# Tuning an antibody against an ArsD family protein

Our target was an arsenic metallochaperone of the ArsD family from Anaerovibrio, and our binder was an antibody Fv.

Target sequence: MKKMQIFEGAVCASDGMCGLSVDQELMRIDTVVKVLQNNAYDIDRYIMPGDRKAFLENEVAGEFLRQNGNEALPLILLDGKKVLNGRFPTNDEIAQWLEVPNLPKLLEKK

Starting design: VH: EVQLQQSGPELVKPGASVKISCKASGYSEELPLMNWVKQSHGKSLEWIGDIILPLGIVSYNQKFKARATLTVDKSSSTAYMELRSLTSEDSAVYYCVKVYYGKGIPTGMEVWGTGTTVTVSS VL: DIVMTQSPASLAVSLGQRATISCRASKSLTDKGTTLLHWYQQKPGQPPKLLIYLASKLASGVPVRFSGSGSGTDFTLNIHPVEEEDVATYYCQHDFEIPPTFGSGTKLEIK

Co-folded model of the target and the binder:
Amino acid sequence: MKKMQIFEGAVCASDGMCGLSVDQELMRIDTVVKVLQNNAYDIDRYIMPGDRKAFLENEVAGEFLRQNGNEALPLILLDGKKVLNGRFPTNDEIAQWLEVPNLPKLLEKK
Amino acid sequence: EVQLQQSGPELVKPGASVKISCKASGYSEELPLMNWVKQSHGKSLEWIGDIILPLGIVSYNQKFKARATLTVDKSSSTAYMELRSLTSEDSAVYYCVKVYYGKGIPTGMEVWGTGTTVTVSS
Amino acid sequence: DIVMTQSPASLAVSLGQRATISCRASKSLTDKGTTLLHWYQQKPGQPPKLLIYLASKLASGVPVRFSGSGSGTDFTLNIHPVEEEDVATYYCQHDFEIPPTFGSGTKLEIK
Repeated sequence: MKKMQIFEGAVCASDGMCGLSVDQELMRIDTVVKVLQNNAYDIDRYIMPGDRKAFLENEVAGEFLRQNGNEALPLILLDGKKVLNGRFPTNDEIAQWLEVPNLPKLLEKK
Repeated sequence: EVQLQQSGPELVKPGASVKISCKASGYSEELPLMNWVKQSHGKSLEWIGDIILPLGIVSYNQKFKARATLTVDKSSSTAYMELRSLTSEDSAVYYCVKVYYGKGIPTGMEVWGTGTTVTVSS
Repeated sequence: DIVMTQSPASLAVSLGQRATISCRASKSLTDKGTTLLHWYQQKPGQPPKLLIYLASKLASGVPVRFSGSGSGTDFTLNIHPVEEEDVATYYCQHDFEIPPTFGSGTKLEIK
């Protein structure tokens, strides 16, 4: 089974809501990740600043943060290797990388 | 035995600010996390926040966020904690605590500074 | 904030006997098999010293007479046999979420 890790920067300036497009993307990712977790797929999110230790403990994420800074996030790892940064993956990319049969149908069921 | 050297004791008036330094010897290529902890009257411990060295990425305890500022000076390997609008409730010992990450390194607050006593009195 | 409740507040133990210190969290501290709870010892006039990390792992240089156990919400620090140098205040601390918080401490004395 493939493992996906999504390392996310602080999305809003300090503690407020971001713009509408950012909020919609976060809602999409939150929904997809929760649905996949509920269906026993190995996908996790790590969000700054709360999950800063997960960044520091992961060699790939820690080196990425050191080299590129917070502005280059999110960082997506598949089995510990970078597959994407700078944007969230689409539902199609997630389904392809995690080998999810018919992700749209899973999202319909709740 | 490595110990973080903190600036000396501070006696200040209510409403003033204090800026405490913490000298860290040598960065690891792993990104260390510098924490700041308040200990009131030698008893209770409160986490103020932490900062990723040397990048300056900060996390705050919401209780302190409006009054505290954590910074780092990369060239001198010195971390700072500034606390503003002081009251008698801020009289305490303040510690910096360095946490390293890597294989075989304990998680938890392992390397404590010498402590800085702040006394707020009129 | 996660509330960390330590008991007892103070404890007097004879040399060579067992000291047992309890810590309870208001929320589970275990995530995917990892328990984010640490124990510290603080002697008078000194900064705290890490004793136990991740509930049960000994920090470097800590004698094996210290041990930690527990998962979820209930945790225990054991000292056996108690020695004179163990006179200190002991704190538990979670690192599960921001802000990490500490217990109020347990003062160990020799009777």

The site was mostly helical, with neighboring loops and a strand. It combined the target's hydrophobic Leu56 and Leu65 with charged residues such as Arg52, Lys53, Glu57 and Arg66.

All structures and outcomes here were predicted rather than measured, so real binding may differ. Numbering runs sequentially along each chain; binder residues are marked VH or VL, and unmarked residues belong to the target. Each variant was built on, and compared with, the current lead, initially the starting design.

## 1. VH L31Y

We began with VH L31Y, which was predicted to bind more weakly. In CDR-H1, VH Leu31 had rested against Leu56, Gly62, Leu65 and Arg66. With tyrosine there was no reliable pose, so a poor fit for the rigid ring was only a guess.

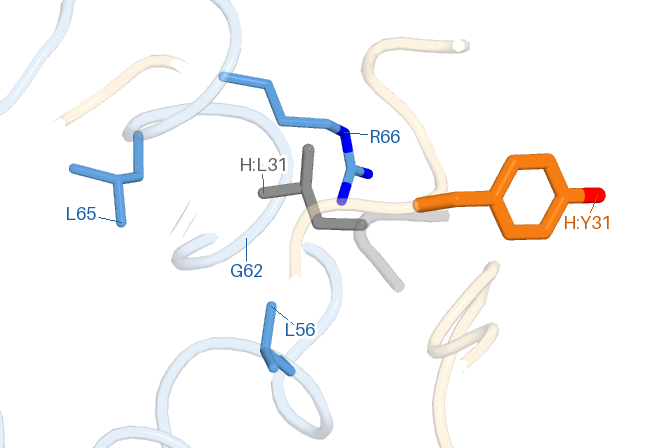
VH L31Y is shown with the old side chain in gray, the new one in orange, and the target's Leu56, Gly62, Leu65 and Arg66 in blue. In every panel, a dashed line is a polar contact in that particular model; the text counts only contacts that most of the models share.

## 2. VH L31F/D50W/V58L

VH L31F/D50W/V58L was computed to be unfavorable. It put another ring at VH 31, removed the salt bridge from VH Asp50 in CDR-H2 to Arg52, and enlarged VH Val58, which had grazed Pro49. The complex could not be modelled confidently, and no single edit could be blamed.

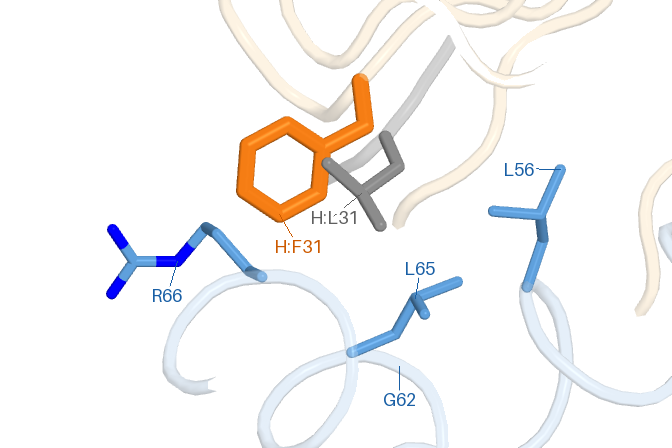
VH L31F is overlaid on the earlier pose beside Leu56, Gly62, Leu65 and Arg66.

## 3. VH L31R/D50Q/Y101M

With VH L31R/D50Q/Y101M, predicted binding was reduced. Arginine brought charge to VH 31, while glutamine removed the charge facing Arg52. Methionine replaced VH Tyr101, the CDR-H3 ring lying against Lys53, Leu56 and Glu57. With no dependable pose, these effects could not be separated.

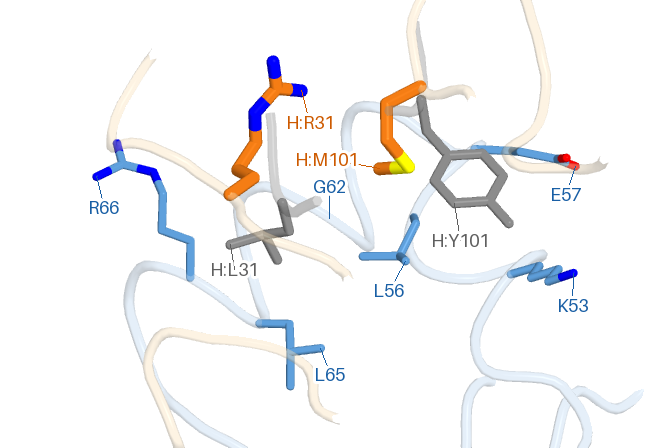
VH L31R/Y101M is overlaid on the earlier pose near Lys53, Leu56, Glu57 and Arg66.

## 4. VL D95W

The single edit VL D95W was predicted to bind more weakly. VL Asp95, in CDR-L3, had formed a salt bridge with Lys53, which bulky, neutral tryptophan cannot do. The pose became uncertain, suggesting that this charge pair helped anchor the antibody.

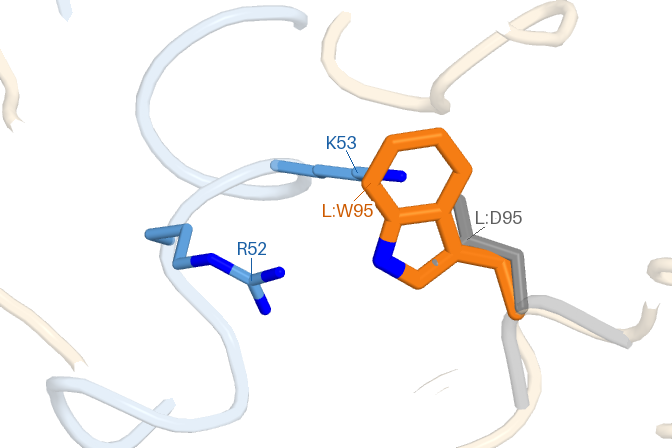
VL D95W is overlaid on the earlier pose beside Arg52 and Lys53.

## 5. VH L31V/I57P/Y101F

Next came VH L31V/I57P/Y101F, computed to be unfavorable. It shortened VH Leu31, removed the hydroxyl of VH Tyr101, and put proline where VH Ile57 had brushed Leu65 and Asn70. Lost packing or a constrained CDR-H2 backbone might have been responsible, but no trustworthy pose emerged.

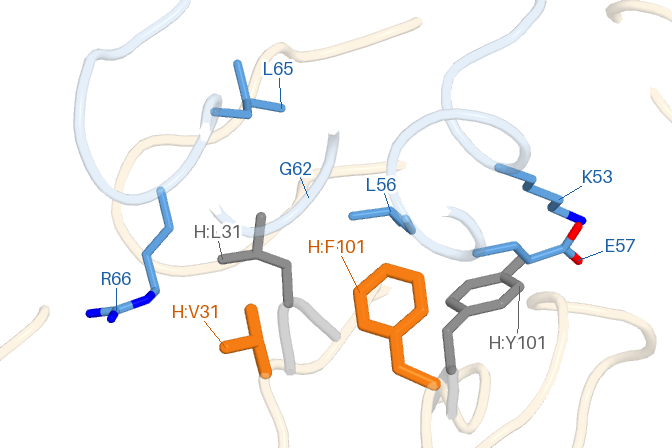
VH L31V/Y101F is overlaid on the earlier pose near Lys53, Leu56, Glu57 and Leu65.

## 6. VH E29S/E30D/V58T

Predicted binding was reduced by VH E29S/E30D/V58T. VH Glu29 had only skimmed Arg66, VH Val58 had grazed Pro49, and VH Glu30 had no lasting contact. Such marginal contacts did not explain why the variant lacked a convincing pose.

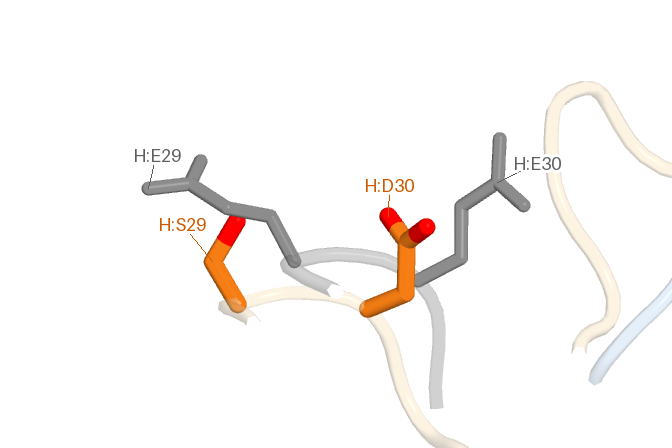
VH E29S/E30D is shown with no target residue close enough to draw.

## 7. VH E30D/P54F and VL F96Y

VH E30D/P54F with VL F96Y was predicted to bind more tightly. VH Pro54, in CDR-H2, had made no consistent contact, whereas phenylalanine reached Leu56, Leu65 and Arg66. VH Leu31 meanwhile lost its contact with Leu56.

Two leucines and an arginine's hydrocarbon stem offer a good surface for an aromatic ring. Since VH 30 and VL 96 made no steady contact before or after, the ring was the likeliest contributor, though it was not tested alone. All three edits entered the current lead.

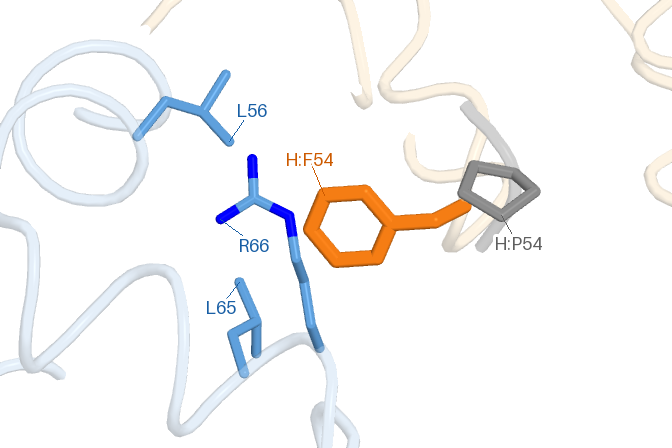
VH P54F is shown beside Leu56, Leu65 and Arg66.

## 8. VH L33D/L55W and VL K32L

VH L33D/L55W with VL K32L was computed to be strongly unfavorable. It placed charge where VH Leu33 had met Lys53 and Leu56, and added bulk where VH Leu55 had met Leu65 and Gly69. It also removed the salt bridge from VL Lys32, in CDR-L1, to Asp44. Any of these could have cost the variant a reliable pose.

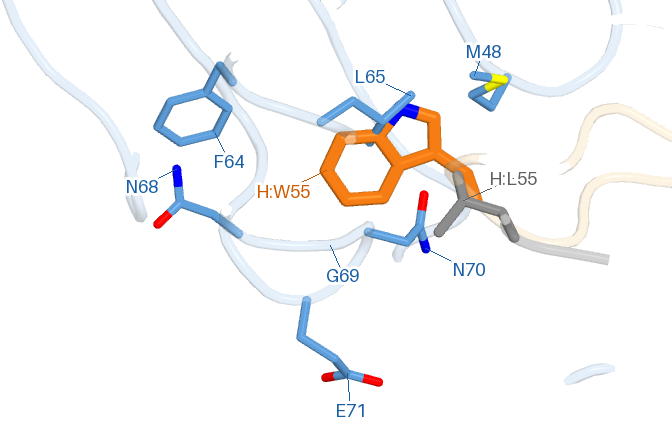
VH L55W is overlaid on the earlier pose near Met48, Leu65, Gly69 and Asn70.

## 9. VH D50G/I57P/Y101F

For VH D50G/I57P/Y101F, predicted binding was greatly reduced. Glycine removed the acidic partner of Arg52, proline replaced an isoleucine now resting on Asn70, and VH Tyr101 again lost its hydroxyl. The missing salt bridge was a plausible cause, but the model settled on no clear pose.

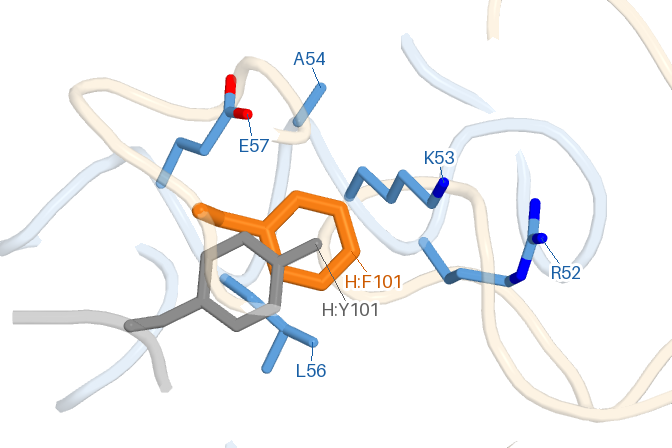
VH Y101F is overlaid on the earlier pose near Arg52, Lys53, Leu56 and Glu57.

## 10. VH G104D

VH G104D alone improved predicted binding. VH Gly104, in CDR-H3, had lightly touched Glu57; aspartate made no steady target contact. Elsewhere, VH Leu31 gained packing against Gly62. The contacts offered little explanation, although replacing a flexible glycine might have steadied the loop. The edit joined the current lead.

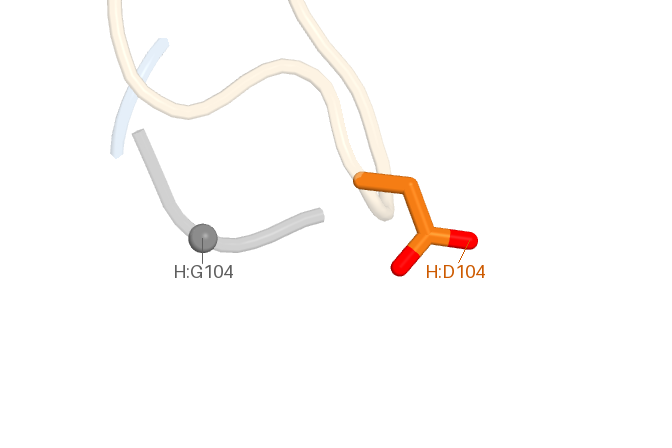
VH G104D is shown with the old binder laid onto the new pose and no target residue close enough to draw.

## 11. VH D50E

VH D50E was predicted to bind much more weakly. Glutamate kept both the packing and the salt bridge with Arg52, but its neighbors changed. VH Leu33 and VL Asp95 lost packing against Lys53, and VH Ser59 lost packing against Arg52, although VL Asp95 gained a backbone hydrogen bond to Lys53.

One extra methylene apparently disturbed the surrounding fit. Here, keeping the charge was not enough.

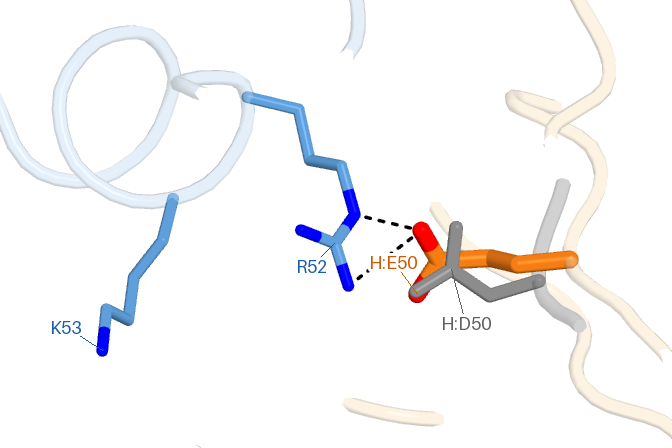
VH D50E is shown beside Arg52 and Lys53.

## 12. VH L31Q/F54Q/Y101E

The combination VH L31Q/F54Q/Y101E was computed to be highly unfavorable. Glutamines replaced the leucine against Gly62 and Arg66 and the ring over Leu56, Leu65 and Arg66. Glutamate replaced the tyrosine beside Leu56 and Glu57. No credible pose remained, perhaps because hydrophobic cover was lost and like charges were brought together.

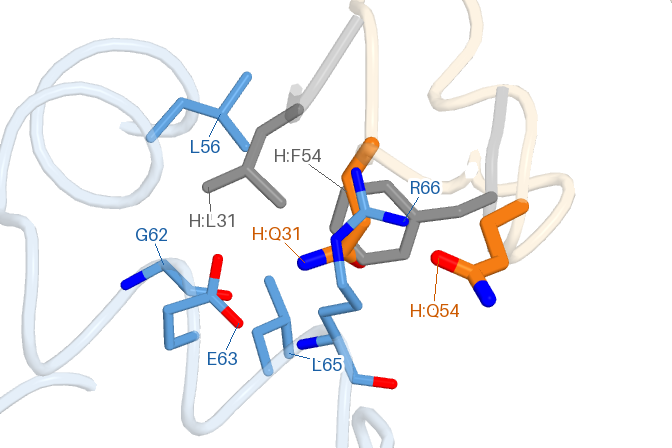
VH L31Q/F54Q is overlaid on the earlier pose near Leu56, Gly62, Leu65 and Arg66.

## 13. VH L31R/V99I and VL P100D

VH L31R/V99I with VL P100D was computed to be favorable. Like the leucine, VH Arg31 lay against Gly62 and Arg66. It also packed against Glu59, formed salt bridges with Glu59 and Glu63, and hydrogen-bonded to the backbone of Leu56. Arginine suits such a spot because its stem can pack while its tip reaches acids.

Neither VL Pro100 nor VH Val99 had held a target contact; now VL Asp100 formed a salt bridge with Lys53, and VH Ile99 just reached it. VH Lys103 gained a backbone hydrogen bond to Glu59, and VH Thr107 a hydrogen bond to Glu57, although VL Asp31 came near the like-charged Asp51.

The new charge pairs probably helped, but credit could not be divided. VH L31R had also appeared in variant 3, on an earlier background and alongside edits to VH Asp50 and VH Tyr101, so context evidently mattered. This variant became the current lead.

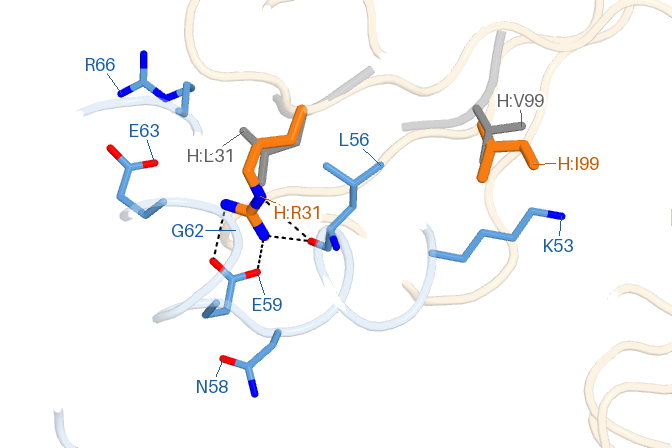
VH L31R/V99I is shown near Lys53, Leu56, Glu59, Glu63 and Arg66.

## 14. VH D30V/D50E/Y101L

Predicted binding was sharply reduced with VH D30V/D50E/Y101L. VH Asp30 had barely reached Arg66, while VH Tyr101 had covered Lys53, Leu56 and Glu57. The pose was unreliable. VH D50E, already costly alone, was a natural suspect, though losing the ring might have contributed.

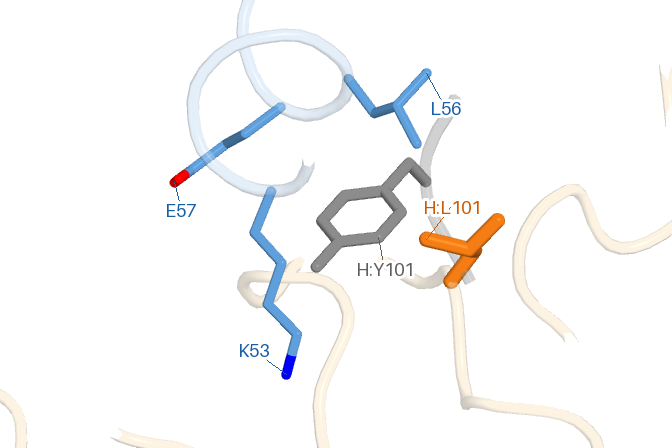
VH Y101L is shown beside Lys53, Leu56 and Glu57.

## 15. VH R31S/F54L/Y101M

VH R31S/F54L/Y101M was predicted to bind far more weakly. Serine retained none of the arginine's contacts, methionine none of the tyrosine's, and VH Leu54 kept only Arg66.

The pose shifted: VH Ile52 left Leu56, VH Ile57 left Asn70, and VH Lys103 lost its bond to Glu59. VH Ser59 gained a hydrogen bond to Arg52, and VH Ile105 and VH Pro106 met Glu57, but these evidently could not compensate.

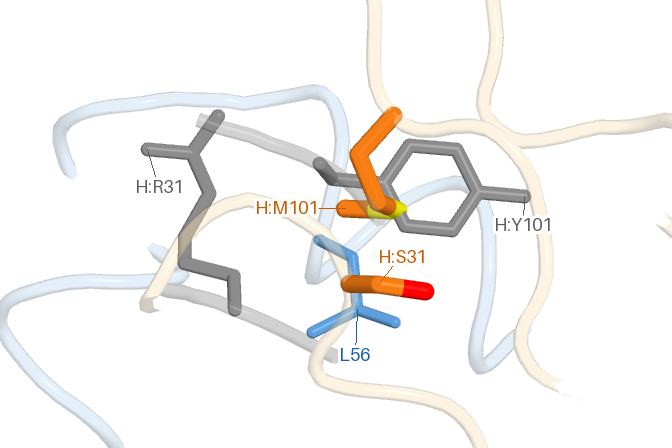
VH R31S/Y101M is shown near Leu56, with the old binder laid onto the new pose.

## What this target wants

The best design was variant 13, carrying VH E30D/L31R/P54F/V99I/G104D and VL F96Y/P100D. It was predicted to bind far more tightly than the start, with moderate confidence in its interface.

Final design: VH: EVQLQQSGPELVKPGASVKISCKASGYSEDRPLMNWVKQSHGKSLEWIGDIILFLGIVSYNQKFKARATLTVDKSSSTAYMELRSLTSEDSAVYYCVKIYYGKDIPTGMEVWGTGTTVTVSS VL: DIVMTQSPASLAVSLGQRATISCRASKSLTDKGTTLLHWYQQKPGQPPKLLIYLASKLASGVPVRFSGSGSGTDFTLNIHPVEEEDVATYYCQHDYEIPDTFGSGTKLEIK

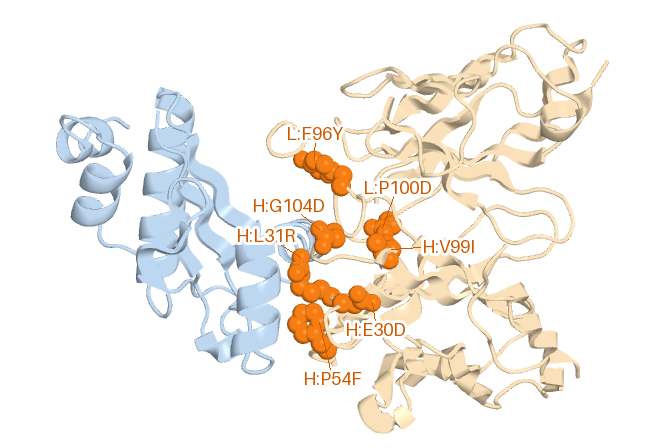
The whole final complex is shown with the target in pale blue, the binder in pale orange, and side chains that differ from the start as orange spheres.

The predictions favored hydrophobic cover over Leu56 and Leu65, supplied by an aromatic ring at VH 54 and aliphatic side chains at VH 33, 52 and 55. Tyrosine at VH 101 spanned Lys53, Leu56 and Glu57; every variant replacing it fared worse, though each carried other edits.

Around that patch, they favored complementary charges: aspartate at VH 50 for Arg52, aspartates at VL 95 and 100 for Lys53, arginine at VH 31 for Glu59 and Glu63, and lysine at VL 32, which ended up paired with Asp51. Aspartate at VH 104 was also preferred, without a steady contact.

The clearest things to avoid, each computed to be unfavorable alone, were tyrosine at VH 31, tryptophan at VL 95 and glutamate at VH 50. In these models, a side chain needed the right length and shape as well as the right charge.